Researcher: The target is the DNA-binding transcriptional activator DecR: MDAIDKKILMLLQQDAKQNTKEIADKIGLSVSPTFERIKKLEQKQYIKNYVALLDPEKIGKSISVYCQVTLAVHSRELIDDFKQHILVLPEIMGCFHVSGNYDFLLKVAVNDMNEYQKFVIDKLSVIKGISNVQSSFVMEEIKNDFAYNL

The starting design is a 72-residue minibinder: GEDEIDVTAEVPNYRLVATSGDTLILTTNFEKDITEDPENLRQFKDMFALASELYDRLKALLARRKARAAAQ

The two are predicted to dock like this:
Amino acid sequence: MDAIDKKILMLLQQDAKQNTKEIADKIGLSVSPTFERIKKLEQKQYIKNYVALLDPEKIGKSISVYCQVTLAVHSRELIDDFKQHILVLPEIMGCFHVSGNYDFLLKVAVNDMNEYQKFVIDKLSVIKGISNVQSSFVMEEIKNDFAYNL
Amino acid sequence: GEDEIDVTAEVPNYRLVATSGDTLILTTNFEKDITEDPENLRQFKDMFALASELYDRLKALLARRKARAAAQ
Repeated sequence: MDAIDKKILMLLQQDAKQNTKEIADKIGLSVSPTFERIKKLEQKQYIKNYVALLDPEKIGKSISVYCQVTLAVHSRELIDDFKQHILVLPEIMGCFHVSGNYDFLLKVAVNDMNEYQKFVIDKLSVIKGISNVQSSFVMEEIKNDFAYNL
Repeated sequence: GEDEIDVTAEVPNYRLVATSGDTLILTTNFEKDITEDPENLRQFKDMFALASELYDRLKALLARRKARAAAQ
């Protein structure tokens, strides 16, 4: 991946709906070699997907919660069971197995506090092996950038 | 003052901490099924009702602080 590829990736991360001519003009190439570079970046999975970023408040996901989850024991069976439950829960937008004083960090998005209470009771509490959950309610999203600096 | 929040509420399985504009944290001990003991379930719901009230108060406080900062 060369400097031109990095510039293409930076431009696409800012606005992926730009047409190939607009990108080509900004990087100083013609359309054909620009298109071929973008195609190669997709084929090699430097570009994984194209998705729309949504405004959580406008779509009824105005409550974000970060959950620190601790399992009672660190058996492979309990970890695998936890992961399988997490993968099918649409309220959970992220799950990271972390090192430190707890085992998993979850990002949860819901419409209101009542939905979060139901999520804890109906969906988290039924997962075997959870000993503790610390729910940190997001007061303000100061920065949440998905564009990497290259 | 009404703009100051410093709340710690605790029962055996749940702890709620709220401080002015910075923190709202609910810690839940899952060693027992929340729904298996009616008193434990009631305590969770009561703690969550308090968390919900404090969430609204903290959001309002943050909005007032942002309005004052923008006016300076």

How does it sit?

Modeller: Every structure and outcome here is computed, not measured. The binder's third strand pairs with a target strand, through backbone hydrogen bonds from L24, L26 and T28 to target F137, S135 and V133. The following loop sets F30 in a largely hydrophobic patch, and the binder's helix runs across the target from I121 to E140. All swaps are in the binder; I63 and residues numbered above 100 are the target's.

Researcher: S52, in the helix, rests against M113. Would S52M strengthen the grip?

Modeller: No, predicted binding stays roughly where it was. Methionine meets the same M113 and finds no new partner, so serine stays.

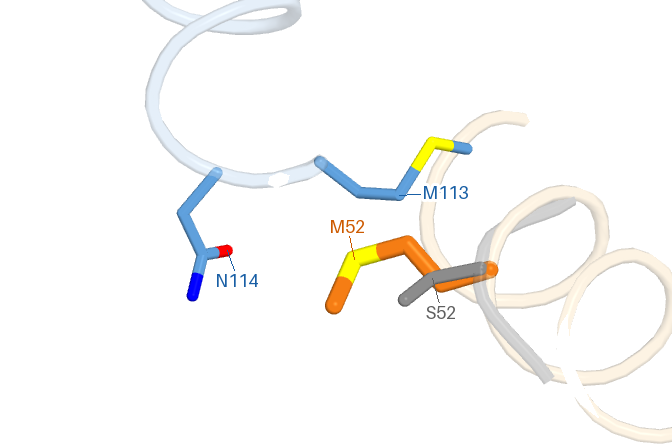
S52M beside target M113 and N114, with the old side chain gray, the new one orange and target residues blue. The close-ups each come from a single predicted structure, whose polar contacts are dashed; a bond that most other predictions lack is treated as absent in the text.

Researcher: L26 pairs with S135. Does L26F make this a weaker binder?

Modeller: Not weaker, just equivalent in the prediction, and it isn't kept. The bond to S135 survives, probably because it needs only the backbone.

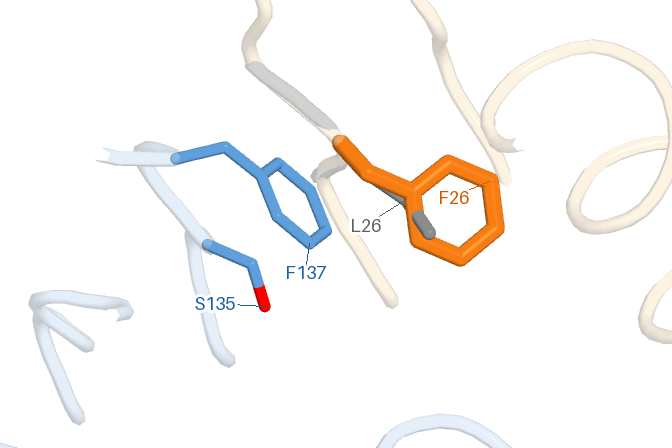
L26F with target S135 and F137.

Researcher: F30 contacts V120, L124, S125, I130, S131 and V133, its neighbour E31 grazes I130 and S131, and helix residue F48 covers M113, Y116, Q117 and F137. Do F30R, E31A and F48K make the association less stable?

Modeller: Yes, it is predicted to be less stable. R30 and A31 only brush the target, while K48 hydrogen-bonds to N114 but loses Y116 and F137. Charges probably suit these hydrophobic patches poorly.

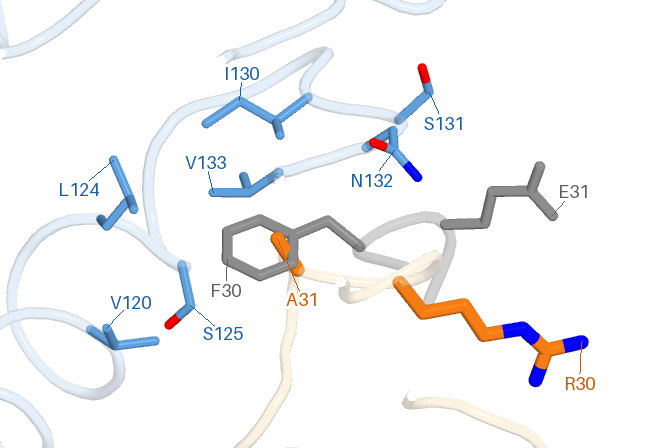
F30R and E31A near target V120, I130 and S131.

Researcher: A51, in the helix, just reaches M113. Would A51L tighten the hold?

Modeller: No, the modelled hold is about the same, so alanine stays. Leucine lies against M113 and F137, but binder Y55 loses F137, perhaps cancelling the gain.

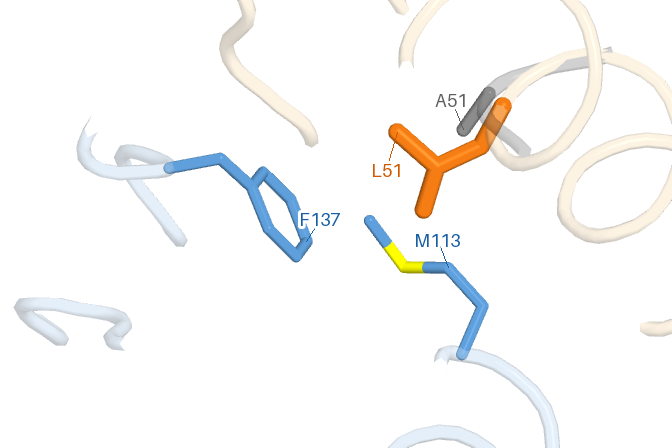
A51L with target M113 and F137.

Researcher: Farther along the helix, L62 leans on M139. Does L62M weaken binding?

Modeller: Predicted binding is equivalent, and leucine stays. Methionine also lies on M139, apparently a like-for-like hydrophobic exchange.

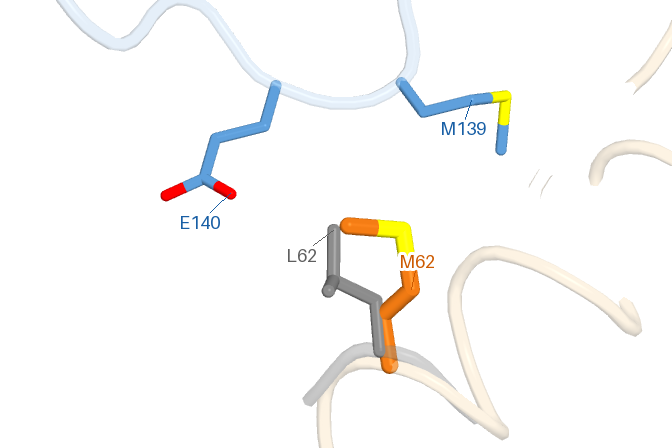
L62M beside target M139 and E140.

Researcher: On the strand, I25 touches Q134 and L26 pairs with S135, while F48 covers the patch around Y116. Do I25N, L26S and F48G destabilize the complex?

Modeller: Yes, computed stability falls. N25 hydrogen-bonds to S136 and S26 keeps the pairing, but G48 hardly reaches even Q117. Lost hydrophobic bulk is a likely cause, though the swaps can't be separated.

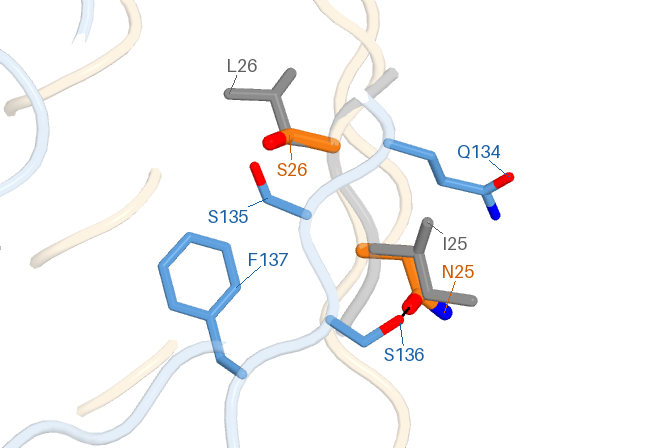
I25N and L26S along target Q134, S135, S136 and F137.

Researcher: T28 hydrogen-bonds to N132 and V133, and F30 and F48 fill their patches. Would T28P, F30I and F48Q strengthen the grip?

Modeller: No, the predicted grip is far weaker. P28 touches both partners but bonds to neither; proline lacks the backbone NH used in strand pairing. I30 only grazes S131 and Q48 keeps just Q117, so pairing and packing probably both suffer.

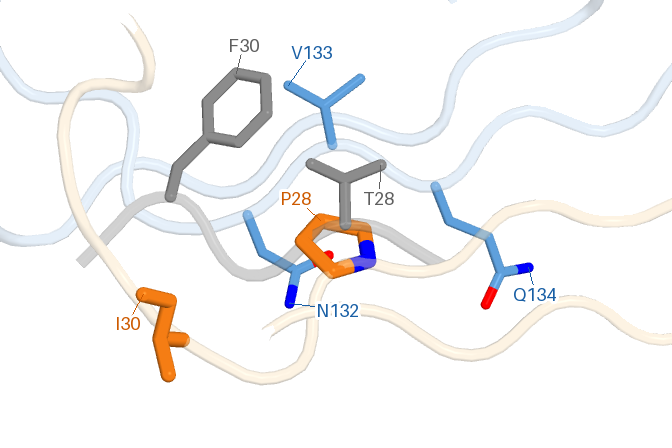
F30I and T28P near target N132, V133 and Q134, with the old binder laid onto the new pose.

Researcher: F44, in the helix, lies across Q117, V120 and I121. Does F44D make a weaker binder?

Modeller: Yes, a weaker one is predicted. Aspartate makes no lasting target contact, and binder I34 loses S125. This single swap suggests that the surface prefers a large nonpolar group to a short, charged one.

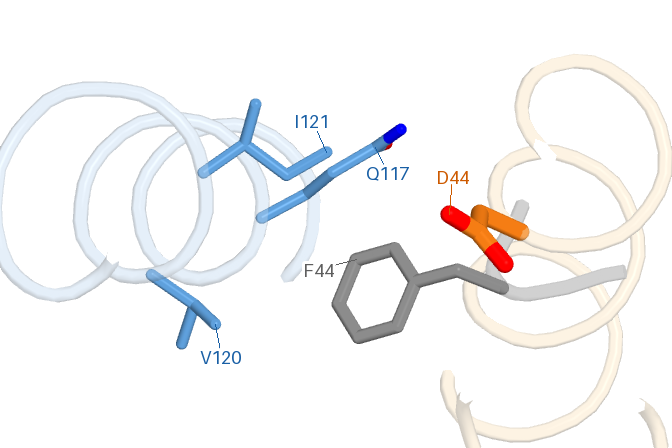
F44D with target Q117, V120 and I121.

Researcher: F30 fills its patch, while in the helix K45 skims Q117 and I121 and L58 meets M139. Do F30E, K45R and L58Y make the association less stable?

Modeller: Yes, far less stable in the model. R45 still skims Q117 and Y58 keeps M139, but E30 only brushes I130 and S131. Vacating that hydrophobic patch may be much of the cost.

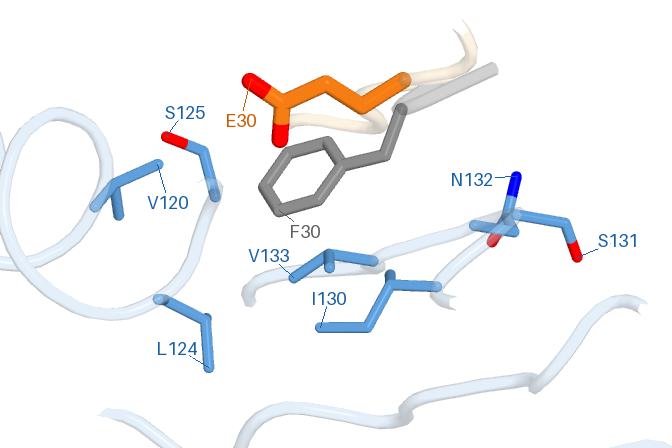
F30E near target V120, L124, I130 and V133.

Researcher: L24 touches F137 and M139, I25 touches Q134, and F48 covers its patch. Would L24F, I25V and F48P improve the hold?

Modeller: No, the predicted hold weakens. F24 adds M113 and V25 keeps Q134, but P48 retains only Q117. Proline may also strain the helix.

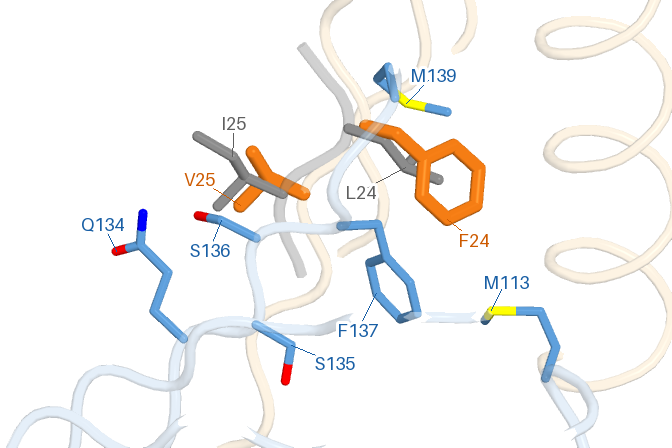
L24F and I25V with target M113, Q134, F137 and M139.

Researcher: F44 and F48 share Q117, and helix residue K59 lies on M139 and hydrogen-bonds to its backbone. Do F44T, F48I and K59M weaken binding?

Modeller: Yes, computed binding is far weaker. T44 keeps only I121, I48 meets just Q117 and V120, and M59 loses the hydrogen bond. Smaller, beta-branched residues probably cover less surface and suit the helix less well.

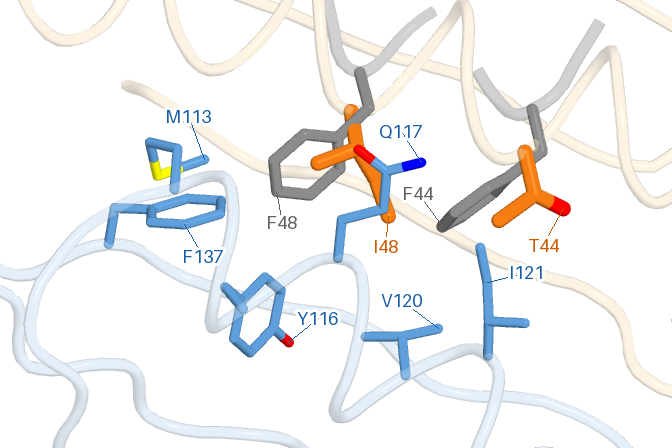
F44T and F48I facing target M113, Y116, Q117, V120 and I121.

Researcher: D22, on the pairing strand, has no consistent target contact. Does D22L make the association less stable?

Modeller: No, it is predicted to become more stable, and this replaces the start as the best design so far. L22 lightly touches M139, while binder L62 leaves M139 and rests on E140. A nonpolar neighbour may suit M139 better than a charge, though so faint a contact explains little.

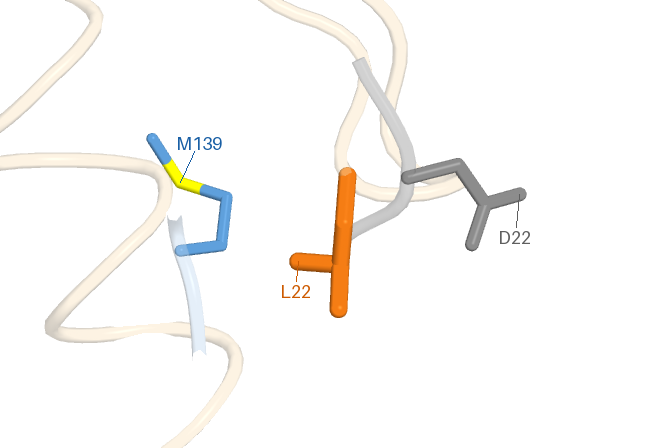
D22L beside target M139.

Researcher: With L22 carried forward, loop residue I34 touches S125, L62 touches E140, and helix residue K66 forms a salt bridge with E140. Would I34L, L62F and K66R strengthen the grip?

Modeller: No, the modelled grip weakens. L34 adds I121 and a hydrogen bond to S125, and F62 keeps E140. But R66 loses the salt bridge and binder F48 loses F137, which may outweigh those gains.

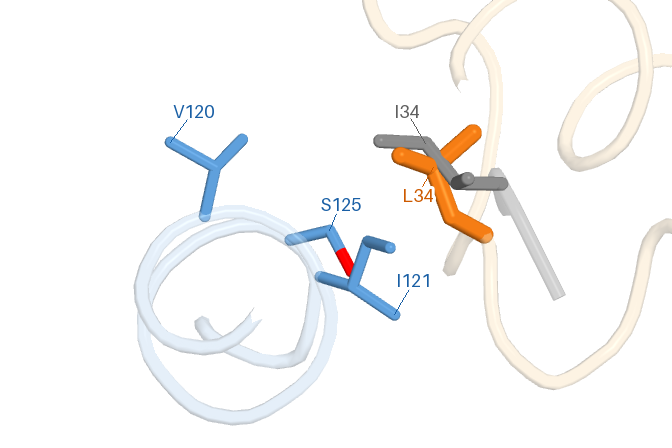
I34L near target V120, I121 and S125.

Researcher: N29, on the strand, grazes S131 and N132, K45 skims Q117 and I121, and L58 meets M139. Do N29L, K45H and L58H make a weaker binder?

Modeller: Yes, by prediction. L29 settles on N132, H45 hydrogen-bonds to Q117 and H58 keeps M139. The cost may lie elsewhere, as binder L24 loses M139 and F48 trades M113 and F137 for V120.

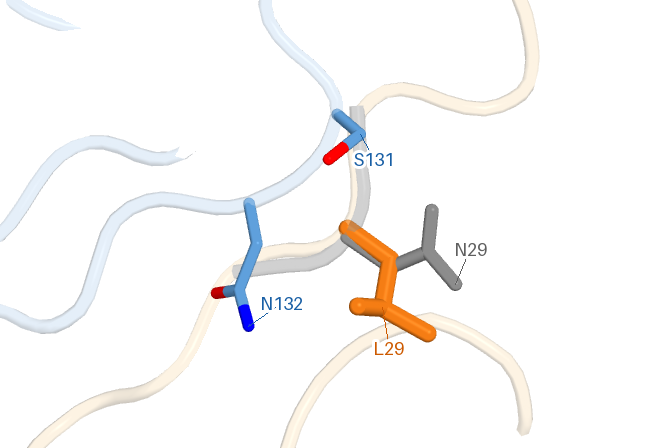
N29L with target S131 and N132.

Researcher: F30 and F44 both reach V120, and K45 skims Q117 and I121. Do F30Q, F44V and K45R destabilize the complex?

Modeller: Yes, expected stability drops. Q30 hydrogen-bonds to the backbone of S125 but leaves the hydrophobic residues, V44 scarcely reaches I121, and R45 only brushes Q117. One polar bond probably can't replace so much nonpolar contact.

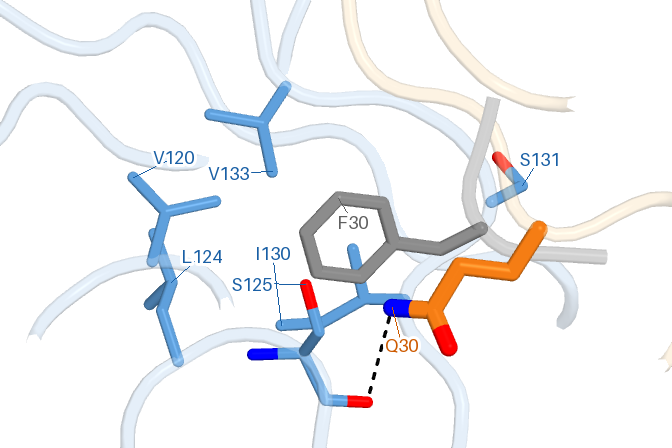
F30Q near target V120, L124, S125 and I130.

Researcher: T27, on the strand, lightly touches N132, V133 and Q134. Would T27D tighten the hold?

Modeller: No, predicted binding hardly moves, so threonine stays. D27 hydrogen-bonds to N132, which may merely replace bonds to water.

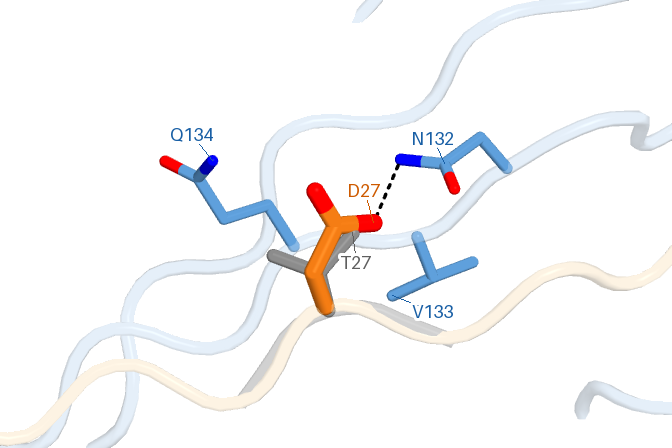
T27D with target N132, V133 and Q134.

Researcher: K45 has only glancing contact with Q117 and I121. Does K45L weaken binding?

Modeller: Not weaker, just equivalent in the model, and lysine stays. Leucine rests on Q117, but binder F48 loses F137, possibly an even trade.

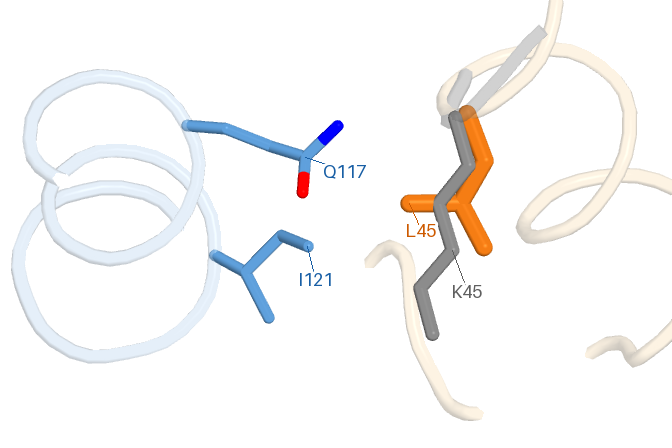
K45L beside target Q117 and I121.

Researcher: L24 lies on F137 and M139, F30 fills its patch, and K66 pairs with E140. Do L24S, F30T and K66H make the association less stable?

Modeller: Yes, predicted stability falls sharply. S24 and T30 keep their backbone bonds but lose their packing, and H66 scarcely reaches E140. Strand pairing seems to need side-chain support.

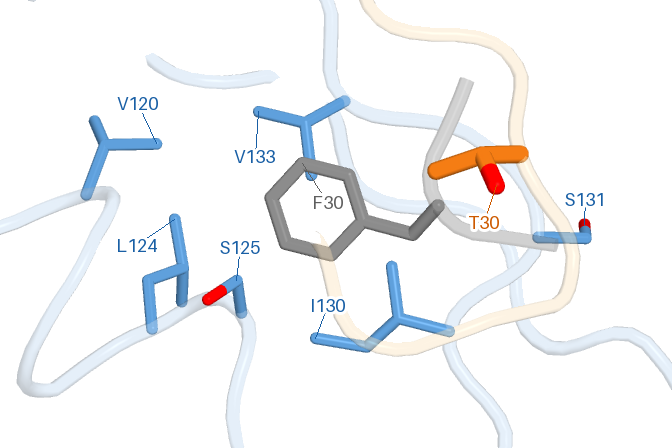
F30T near target V120, I130, S131 and V133.

Researcher: F30 and F48 occupy their two patches, and E31 grazes S131. Would F30M, E31D and F48M strengthen the grip?

Modeller: Yes, predicted binding strengthens, making this the best design so far. M30 keeps I130, V133 and the backbone bond to S131, D31 hydrogen-bonds to S131, and M48 holds M113, Y116 and Q117. Binder K45 also settles onto Q117 and I121. Flexible, nonpolar methionines may fit well despite reaching fewer residues, but no one swap can take the credit.

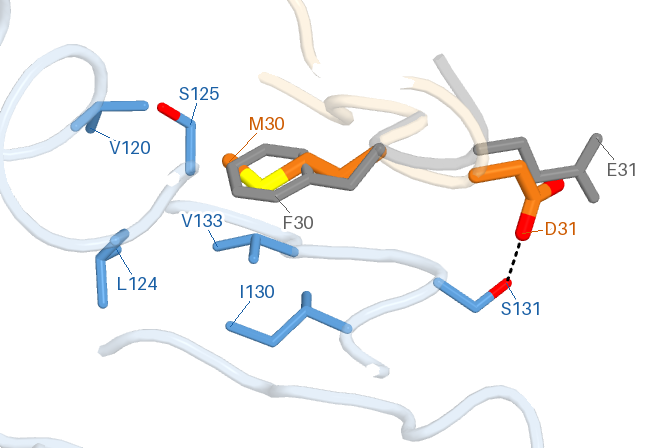
F30M and E31D with target I130, S131 and V133.

Researcher: Which design is best overall?

Modeller: The one carrying D22L, F30M, E31D and F48M, predicted to bind far better than the start, with a confidently modelled interface: GEDEIDVTAEVPNYRLVATSGLTLILTTNMDKDITEDPENLRQFKDMMALASELYDRLKALLARRKARAAAQ

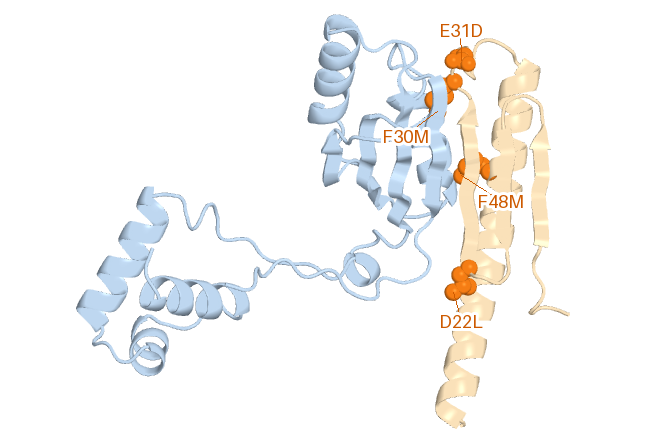
The whole final complex, with the target pale blue, the binder pale orange and side chains that differ from the start as orange spheres.

Researcher: What does this target want from a binder?

Modeller: The predictions favor a backbone that pairs with target S131 through F137 using binder positions 24, 26, 28 and 30, backed by nonpolar side chains. They favor phenylalanine at 44, and methionine or phenylalanine at 30 and 48, with the best result from two methionines alongside aspartate at 31. Around target M139 they favor leucine at 22, and the best design retains L24, Y55, L58 and K59 there, plus the salt bridge from K66 to E140.

They disfavor aspartate at 44. Designs with charged, polar or beta-branched residues at 30 or 48, glycine at 48, or proline at 28 or 48 also fare worse, though those swaps always come with others. Extra bulk at 26, 51 or 52 brings no clear predicted gain.